User: The target is an acyl-CoA thioesterase from Tomitella.

Target sequence: MTGRHGAAGAPSCALTVRVPMRYEDITPAMHVSNAAVLSLIEEARNRLLRYGAEDAAGTPVGGLLDVDGADRVYLIVQQTIEYPEEVRYSVEPLRFDFWIGHVGRSSFTLDAEVRAAGAEQVLVRTESVVVITDAAFTGSEPIDDALRRRLEAHRAEPVPLRPRPGASAMSPAAR

Starting minibinder: GYDDDGGRSTATATYPDANGDEHELEVTFPTDASEFSSEYDEDTRTLTVTNADAEFTFDIEVDEDDGRLLSLTQTYTS

The two are predicted to dock like this:
């Protein structure tokens, strides 16, 4: 509960979104399918980016991209999802803790750990690469100073994902 | 972007485990085309899903014994 325990949880700078599971997502034995997890991540990510979250104190904050009233356009160009544990259905919402693993010139990574409500066990780890683009989607645009400051305030070590075989370890956000 | 695009479809693709048993992966991606084919390459751990408009690739890692999906990396290219 306090900082007296070992550092096993999400970074203190993380932003929390809670997403209820849909009854239709249940497989036999109350397991949530991998496809349903993808949908829940997408919903949680959209809520974080556009609508809002809670900080570590439980205080509501606005959408991550809602800075200075600017209308920002983005694409998700890559996501990685790891399933160290199976997700089981519960009436309590899943807890998504999001933070920023890396900030590049026009992109950033959105890192997350997913837990059952009130639990310490990580059920899902995920990282999404977000690219800021122009409204016509003709190319990437540099992250402006206001957004950059907000992203840096929530930056921590990237979520520890498994290495991909034969792929570069360099983050796409570094470009 | 993909998260706010109106054109989406769901593909079901298959991959084998080490015992040769087949498993299904259901994914949603930004395309209006509904018909697709899929191919899994064990050597590269790559699932390729193709329709009339595009080709999508997924790097997957599965548990060798029971086929449980351990990780998925999806890259969106057009």
């Amino acid at each position: 509960m306090t900082g007296r325990h070992g550092a096993a949880g999400a970074p203190s700078c993380a932003l929390t979104v809670r997403v209820p599971m849909r009854y239709e997502d249940i497989t036999p034995a109350m397991h949530v399918s991998n496809a349903a997890v993808l949908s829940l991540i997408e919903e949680a990510r959209n809520r974080l980016l556009r609508y809002g979250a809670e900080d570590a104190a439980g205080t509501p904050v606005g959408g991550l991209l809602d800075v200075d009233g600017a209308d920002r356009v983005y694409l998700i160009v890559q996501q990685t999802i790891e399933y160290p544990e199976e997700v089981r259905y519960s009436v309590e919402p899943l807890r998504f803790d999001f933070w920023i693993g890396h900030v590049g010139r026009s992109s950033f990574t959105l890192d997350a750990e997913v837990r059952a409500a009130g639990a310490e066990q990580v059920l899902v780890r995920t990282e999404s690469v977000v690219v800021i683009t122009d409204a016509a989607f003709t190319g990437s645009e540099p992250i402006d100073d206001a957004l950059r400051r907000r992203l840096e305030a929530h930056r921590a070590e990237p979520v520890p994902l498994r290495p991909r075989p034969g792929a570069s370890a360099m983050s796409p956000a570094a470009r | 972007g993909y998260d706010d695009d109106g054109g989406r479809s769901t593909a079901t693709a298959t991959y084998p485990d080490a015992n040769g048993d087949e498993h299904e992966l259901e994914v949603t991606f930004p395309t209006d085309a509904s018909e697709f084919s899929s191919e899994y390459d064990e050597d590269t751990r790559t699932l390729t899903v193709t329709n009339a408009d595009a080709e999508f690739t997924f790097d997957i890692e599965v548990d060798e014994d029971d086929g449980r999906l351990l990780s998925l990396t999806q890259t969106y290219t057009s």

Advisor: All structures and mutation effects discussed here are computed, not measured.

User: Consider binder Pro30 to Tyr. Does it raise, lower or preserve predicted binding?

Advisor: It roughly preserves it. Pro30, in the second strand, has no lasting contact. Tyrosine reaches target Glu42 and hydrogen bonds to it, but the pose shifts with no net benefit. The starting design remains the running best.

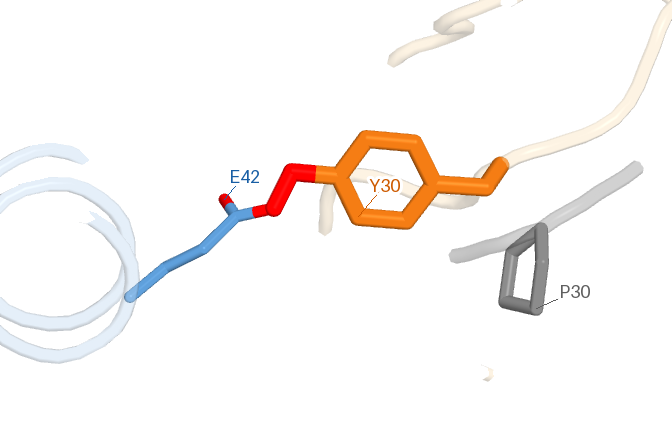
Pro30 to Tyr near target Glu42, with the old side chain gray, the new one orange and target residues blue. Dashes in these pictures mark polar contacts in a single prediction; a bond that most other predictions lack is treated as absent in the text.

User: Should I expect Leu70 to Glu to boost binding?

Advisor: No, expect a decline. Leu70, in the sixth strand, shares a backbone hydrogen bond with target Tyr83. With glutamate, the binder cannot be placed reliably on the target, so leucine stays.

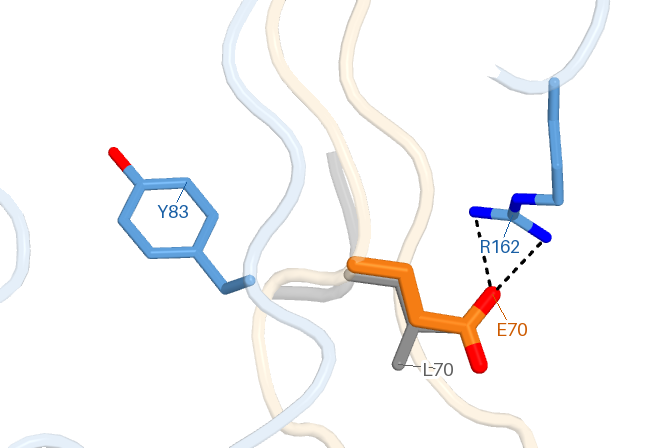
Leu70 to Glu, with target Tyr83 and Arg162.

User: What happens to affinity with Leu70 to Arg?

Advisor: Predicted affinity falls. Again the pose is uncertain, leaving no dependable bond to target Tyr83. Since both charges fare poorly, a nonpolar side chain may help hold this strand in place. Leucine stays.

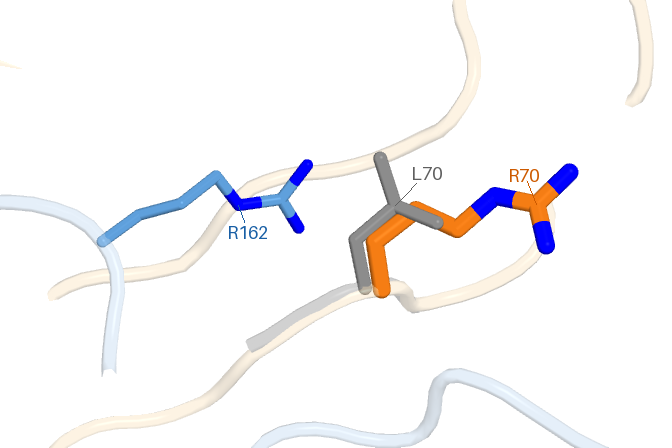
Leu70 to Arg, with target Arg162.

User: Consider Asp59 to Tyr together with Leu72 to Met. Which way does binding move?

Advisor: It is predicted to stay about level. In the fifth strand, Tyr59 trades a salt bridge with target Arg164 for contact with Arg164 and Pro165. Met72 keeps leucine's backbone bond to target Ile81, which needs no particular side chain. The pose shifts, and neither mutation is kept.

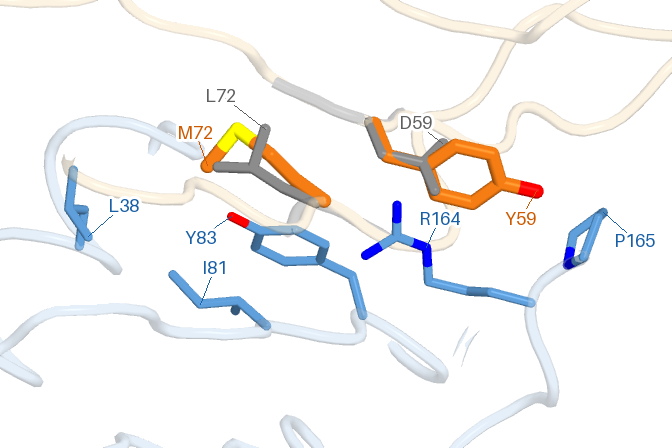
Asp59 to Tyr and Leu72 to Met, with target Leu38, Ile81, Tyr83, Arg164 and Pro165.

User: Should I expect Leu69 to Met to help?

Advisor: No, expect little change. Both nonpolar side chains rest against target Asn34 and Tyr83 from this loop position. As the pose shifts, binder Thr44 meets target Pro165 while binder Glu26 leaves target Ala35. The running best is unchanged.

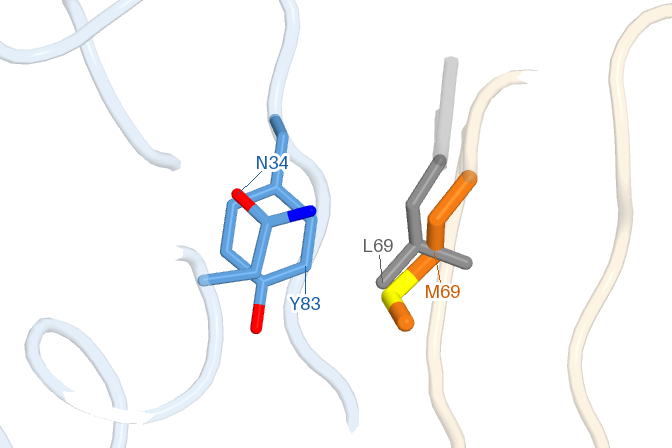
Leu69 to Met, with target Asn34 and Tyr83.

User: What happens when Pro30 to Tyr is combined with Glu61 to Asp?

Advisor: Predicted affinity rises. Tyr30 lies against target Glu42. In the fifth strand, Glu61 has a salt bridge with target Arg162, whereas the shorter Asp61 touches Pro165 in a shifted pose. Tyr30 alone makes little difference, which points to Asp61 or the combination. Both enter the running best.

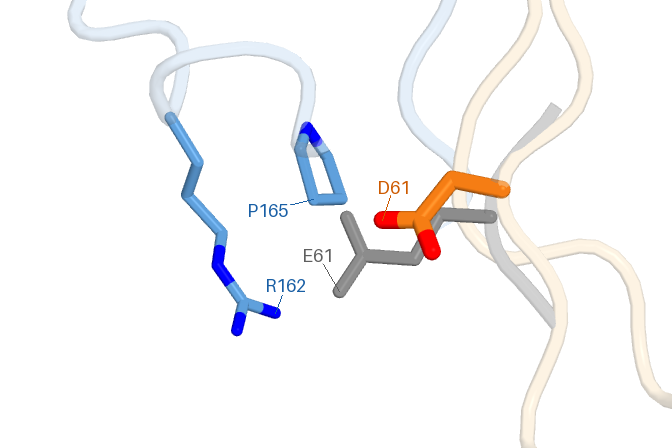
Glu61 to Asp, with target Arg162 and Pro165.

User: Consider Ala13 to Val. Does binding go up, go down or hold?

Advisor: It goes down in the prediction. Neither residue at this first-strand position keeps contact with the target, yet binder Leu72 loses target Leu38 and binder Thr73 loses target Arg164. The branched valine may disturb the binder's own packing. Alanine stays.

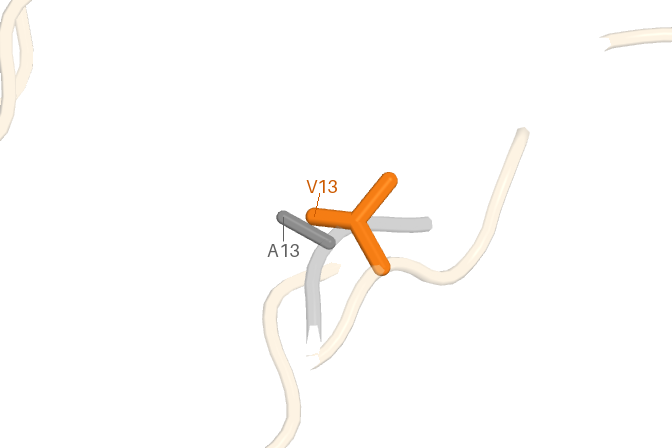
Ala13 to Val, with no target residue near enough to draw.

User: Should I expect Tyr2 to Arg to boost binding?

Advisor: Yes, a large boost is predicted. Tyr2, in the N-terminal loop, lies against target Leu75 and Phe137. Arginine keeps Phe137, and binder Gly1 gains a backbone hydrogen bond with target Ile76, though binder Leu72 loses contact with target Leu38. The flexible side chain may let the terminus settle along the target's strand. Arg2 joins the running best.

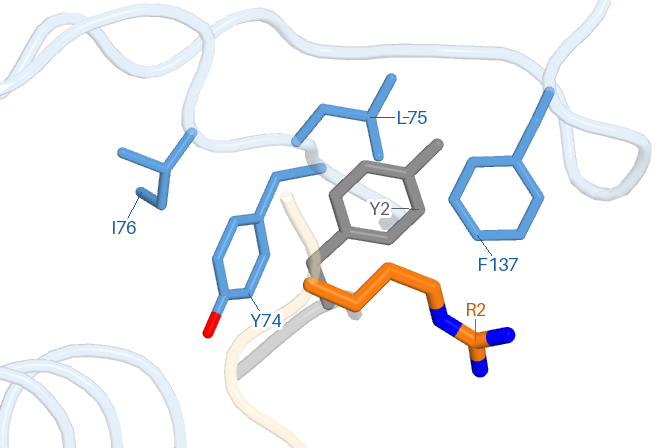
Tyr2 to Arg, with target Tyr74, Leu75, Ile76 and Phe137.

User: What does Ser71 to His do to affinity?

Advisor: Predicted affinity falls sharply. Ser71, in the sixth strand, touches target Glu82 and hydrogen bonds to Arg164. Histidine bonds to Glu82 but gives up Arg164, and binder Tyr76 loses target Leu75. The ring may be too bulky for the paired strands, so serine stays.

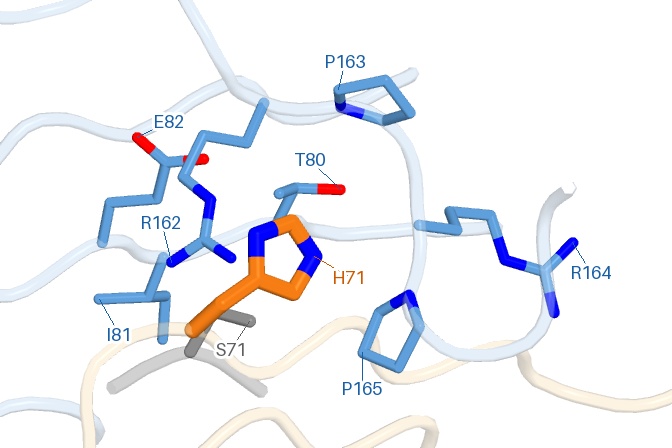
Ser71 to His, with target residues including Glu82 and Arg164.

User: Consider Arg2 to His with Asp61 to Glu. Is binding raised, lowered or preserved?

Advisor: It is predicted to be much lower. His2 keeps target Phe137 and adds Leu75, but binder Gly1 loses its bond to target Ile76. Asp61 forms a salt bridge with target Arg162 in the running best, and so does Glu61. This round cannot separate the two mutations, and both are dropped.

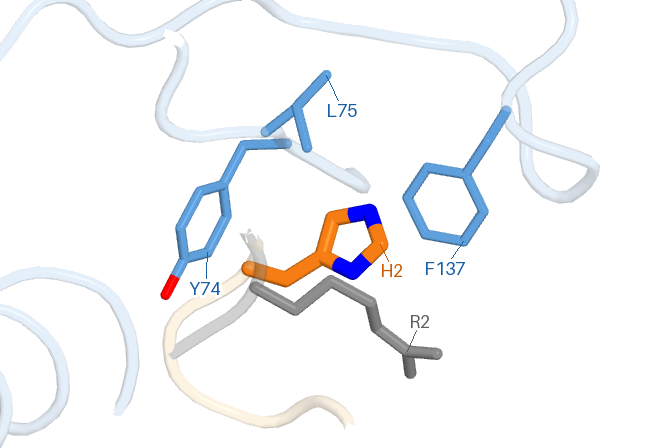
Arg2 to His, with target Tyr74, Leu75 and Phe137.

User: Should I expect a gain from Asp61 to Asn plus Arg68 to Gln?

Advisor: No, expect a steep decline. Neutral Asn61 loses the salt bridge to target Arg162 and only grazes Pro165. In the loop, Gln68 loses arginine's hydrogen bond to the backbone of target Tyr83. Either loss could matter, and neither mutation is kept.

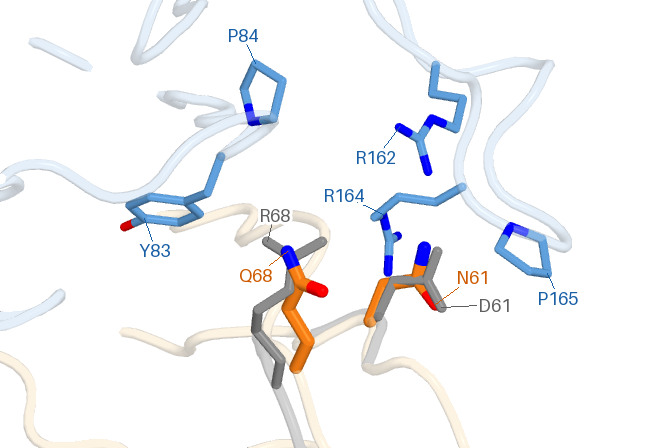
Asp61 to Asn and Arg68 to Gln, with target residues including Tyr83, Arg162 and Pro165.

User: What happens to affinity when Tyr76 to Phe is introduced?

Advisor: Predicted affinity falls. In the sixth strand, both rings lie against target Leu75 and Val77, and the backbone bond to Val77 survives. The missing hydroxyl is the only chemical difference, but the contacts do not show why it matters. Tyrosine stays.

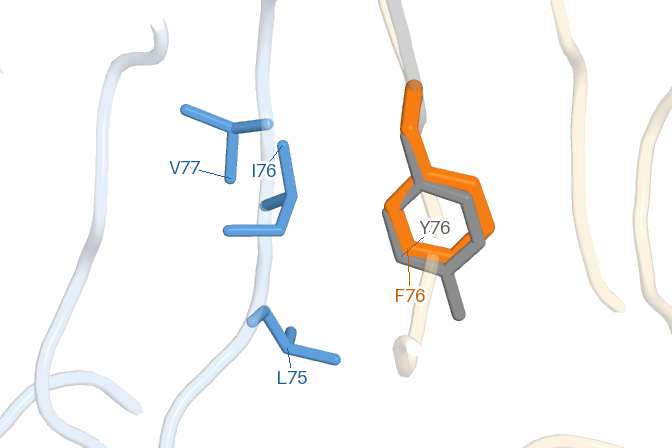
Tyr76 to Phe, with target Leu75, Ile76 and Val77.

User: Consider Asp61 to Glu alone. How does binding respond?

Advisor: It drops sharply in the prediction. The salt bridge with target Arg162 remains, but binder Tyr76 loses target Leu75. The extra methylene may nudge the binder out of position, so charge alone seems insufficient. This mutation could also account for the earlier decline alongside His2. Asp61 stays.

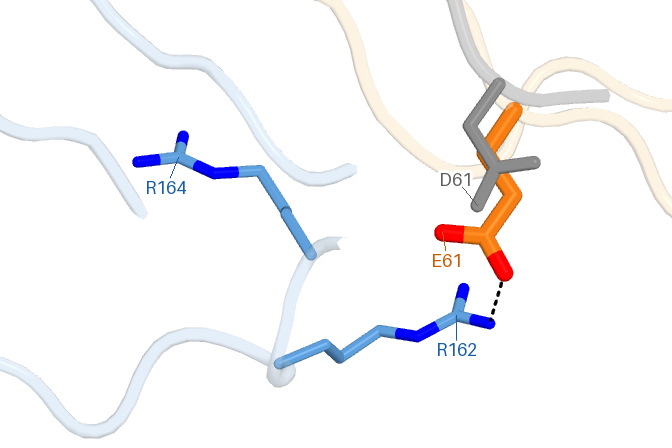
Asp61 to Glu, with target Arg162 and Arg164.

User: Should I expect Asp59 to Glu with Tyr76 to Phe to boost binding?

Advisor: No, expect a large decline. Glu59 replaces a backbone hydrogen bond to target Arg164 with a salt bridge. Phe76 keeps target Val77 but moves from Leu75 to Ile76 and Gln79. The drop exceeds that for Phe76 alone, suggesting that the longer acid adds a cost in this pairing. Both are discarded.

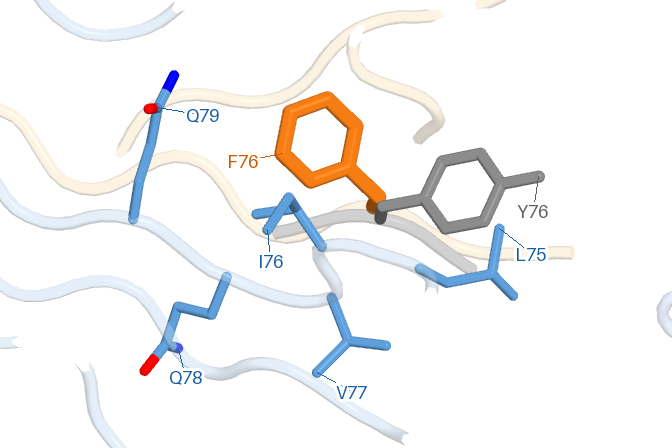
Tyr76 to Phe, with target Leu75, Ile76, Val77, Gln78 and Gln79.

User: What happens with Thr28 to Ile and Glu55 to Thr?

Advisor: Predicted affinity rises. Thr28, in the second strand, only brushes target Ala35, Leu38 and Ser39, while isoleucine settles against Ala35, a suitably nonpolar partner. Position 55, in the fifth strand, has no lasting target contact either way. Better packing is plausible, but neither mutation is tested alone. Both join the running best.

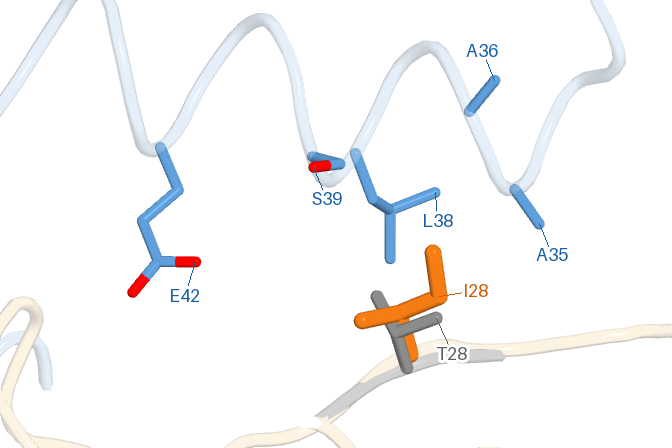
Thr28 to Ile, with target Ala35, Ala36, Leu38, Ser39 and Glu42.

User: Consider Asp3 to Ser. Does it raise, lower or preserve binding?

Advisor: It is predicted to raise it. In the N-terminal loop, Asp3 bonds to target Tyr74 and forms a salt bridge with Arg45, but sits near the like-charged Glu42. Serine gives up the bridge and hydrogen bonds to Tyr74's backbone, while binder Asp4 reaches target Phe137. Less repulsion and better backbone pairing probably outweigh the loss. Ser3 is carried forward.

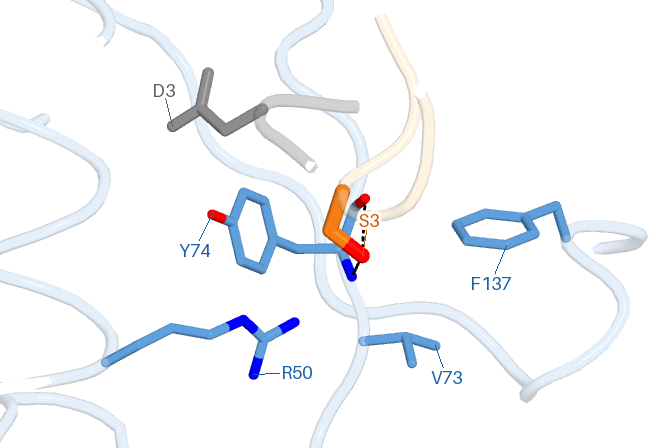
Asp3 to Ser, with the old binder laid onto the new pose, near target Arg50, Val73, Tyr74 and Phe137.

User: Should I expect Gly1 to Val plus Glu26 to Phe to help?

Advisor: No, expect a large decline. Val1 loses glycine's backbone bond to target Ile76, and binder Ser3 and Asp4 lose a bond to target Tyr74 and contact with Phe137, respectively. In the second strand, Phe26 touches target Ala35 as glutamate does. The terminus seems to loosen, but either mutation could be responsible. Neither is kept.

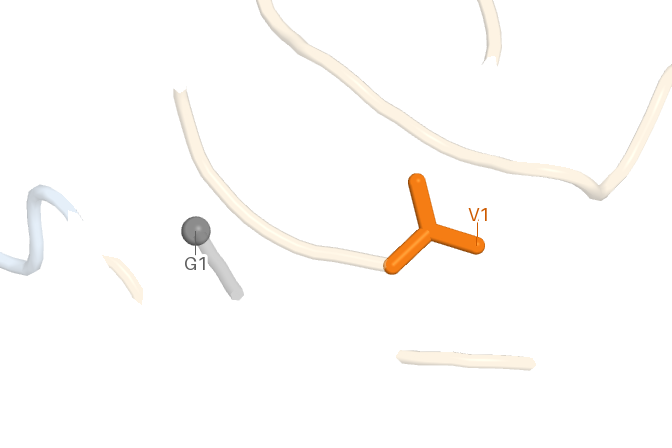
Gly1 to Val, with the old binder laid onto the new pose and no target residue near enough to draw.

User: What happens to affinity with Glu26 to Phe alone?

Advisor: Predicted affinity falls sharply. Phe26 keeps target Ala35 and adds a backbone hydrogen bond to Asn34, and binder Arg8 and Tyr30 gain bonds to target Glu42. However, binder Ile28 loses target Ala35 and binder Asp4 loses target Phe137. The ring may displace better contacts. Glu26 stays, and Val1's own effect remains unknown.

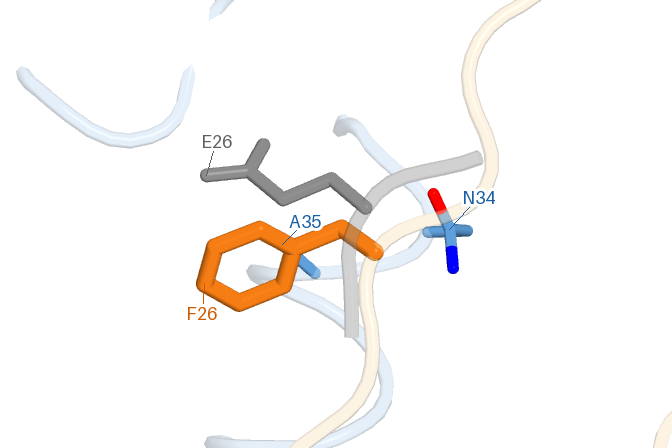
Glu26 to Phe, with target Asn34 and Ala35.

User: Which design is best overall?

Advisor: The one carrying Arg2, Ser3, Ile28, Tyr30, Thr55 and Asp61. It has a confidently modelled interface and is predicted to bind far better than the start.

Final sequence: GRSDDGGRSTATATYPDANGDEHELEVIFYTDASEFSSEYDEDTRTLTVTNADATFTFDIDVDEDDGRLLSLTQTYTS

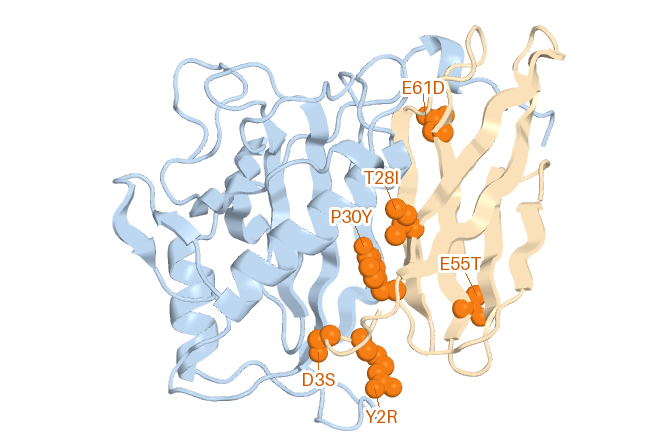
The final complex, with the target pale blue, the binder pale orange and side chains that differ from the start as orange spheres.

User: What does this target want from a binder?

Advisor: The predictions favor strand pairing, with binder Leu70, Leu72, Gln74 and Tyr76 making backbone bonds to target Tyr83, Ile81, Gln79 and Val77. Along that strand, they prefer leucine to a charge at 70, small serine to histidine at 71, and tyrosine to phenylalanine at 76. Just before it, leucine or methionine at 69 suits target Asn34 and Tyr83.

The binder's N-terminus adds backbone bonds from Gly1 to target Ile76 and from Ser3 to target Tyr74. Flexible arginine is favored at 2, beside target Leu75 and Phe137, and a small, neutral polar residue at 3. Against the target's helix, binder Glu26 and Ile28 cover Ala35 and Tyr30 meets Glu42, though neither Ile28 nor Tyr30 shows a benefit by itself. Aspartate is favored at 61, even though it has no steady contact in the final model.

The predictions argue against added bulk at binder positions 13, 26 and 71, a longer acid at 61, and an acid at 3 near target Glu42. An extra hydrogen bond or salt bridge counts for little if it unsettles the contacts around it.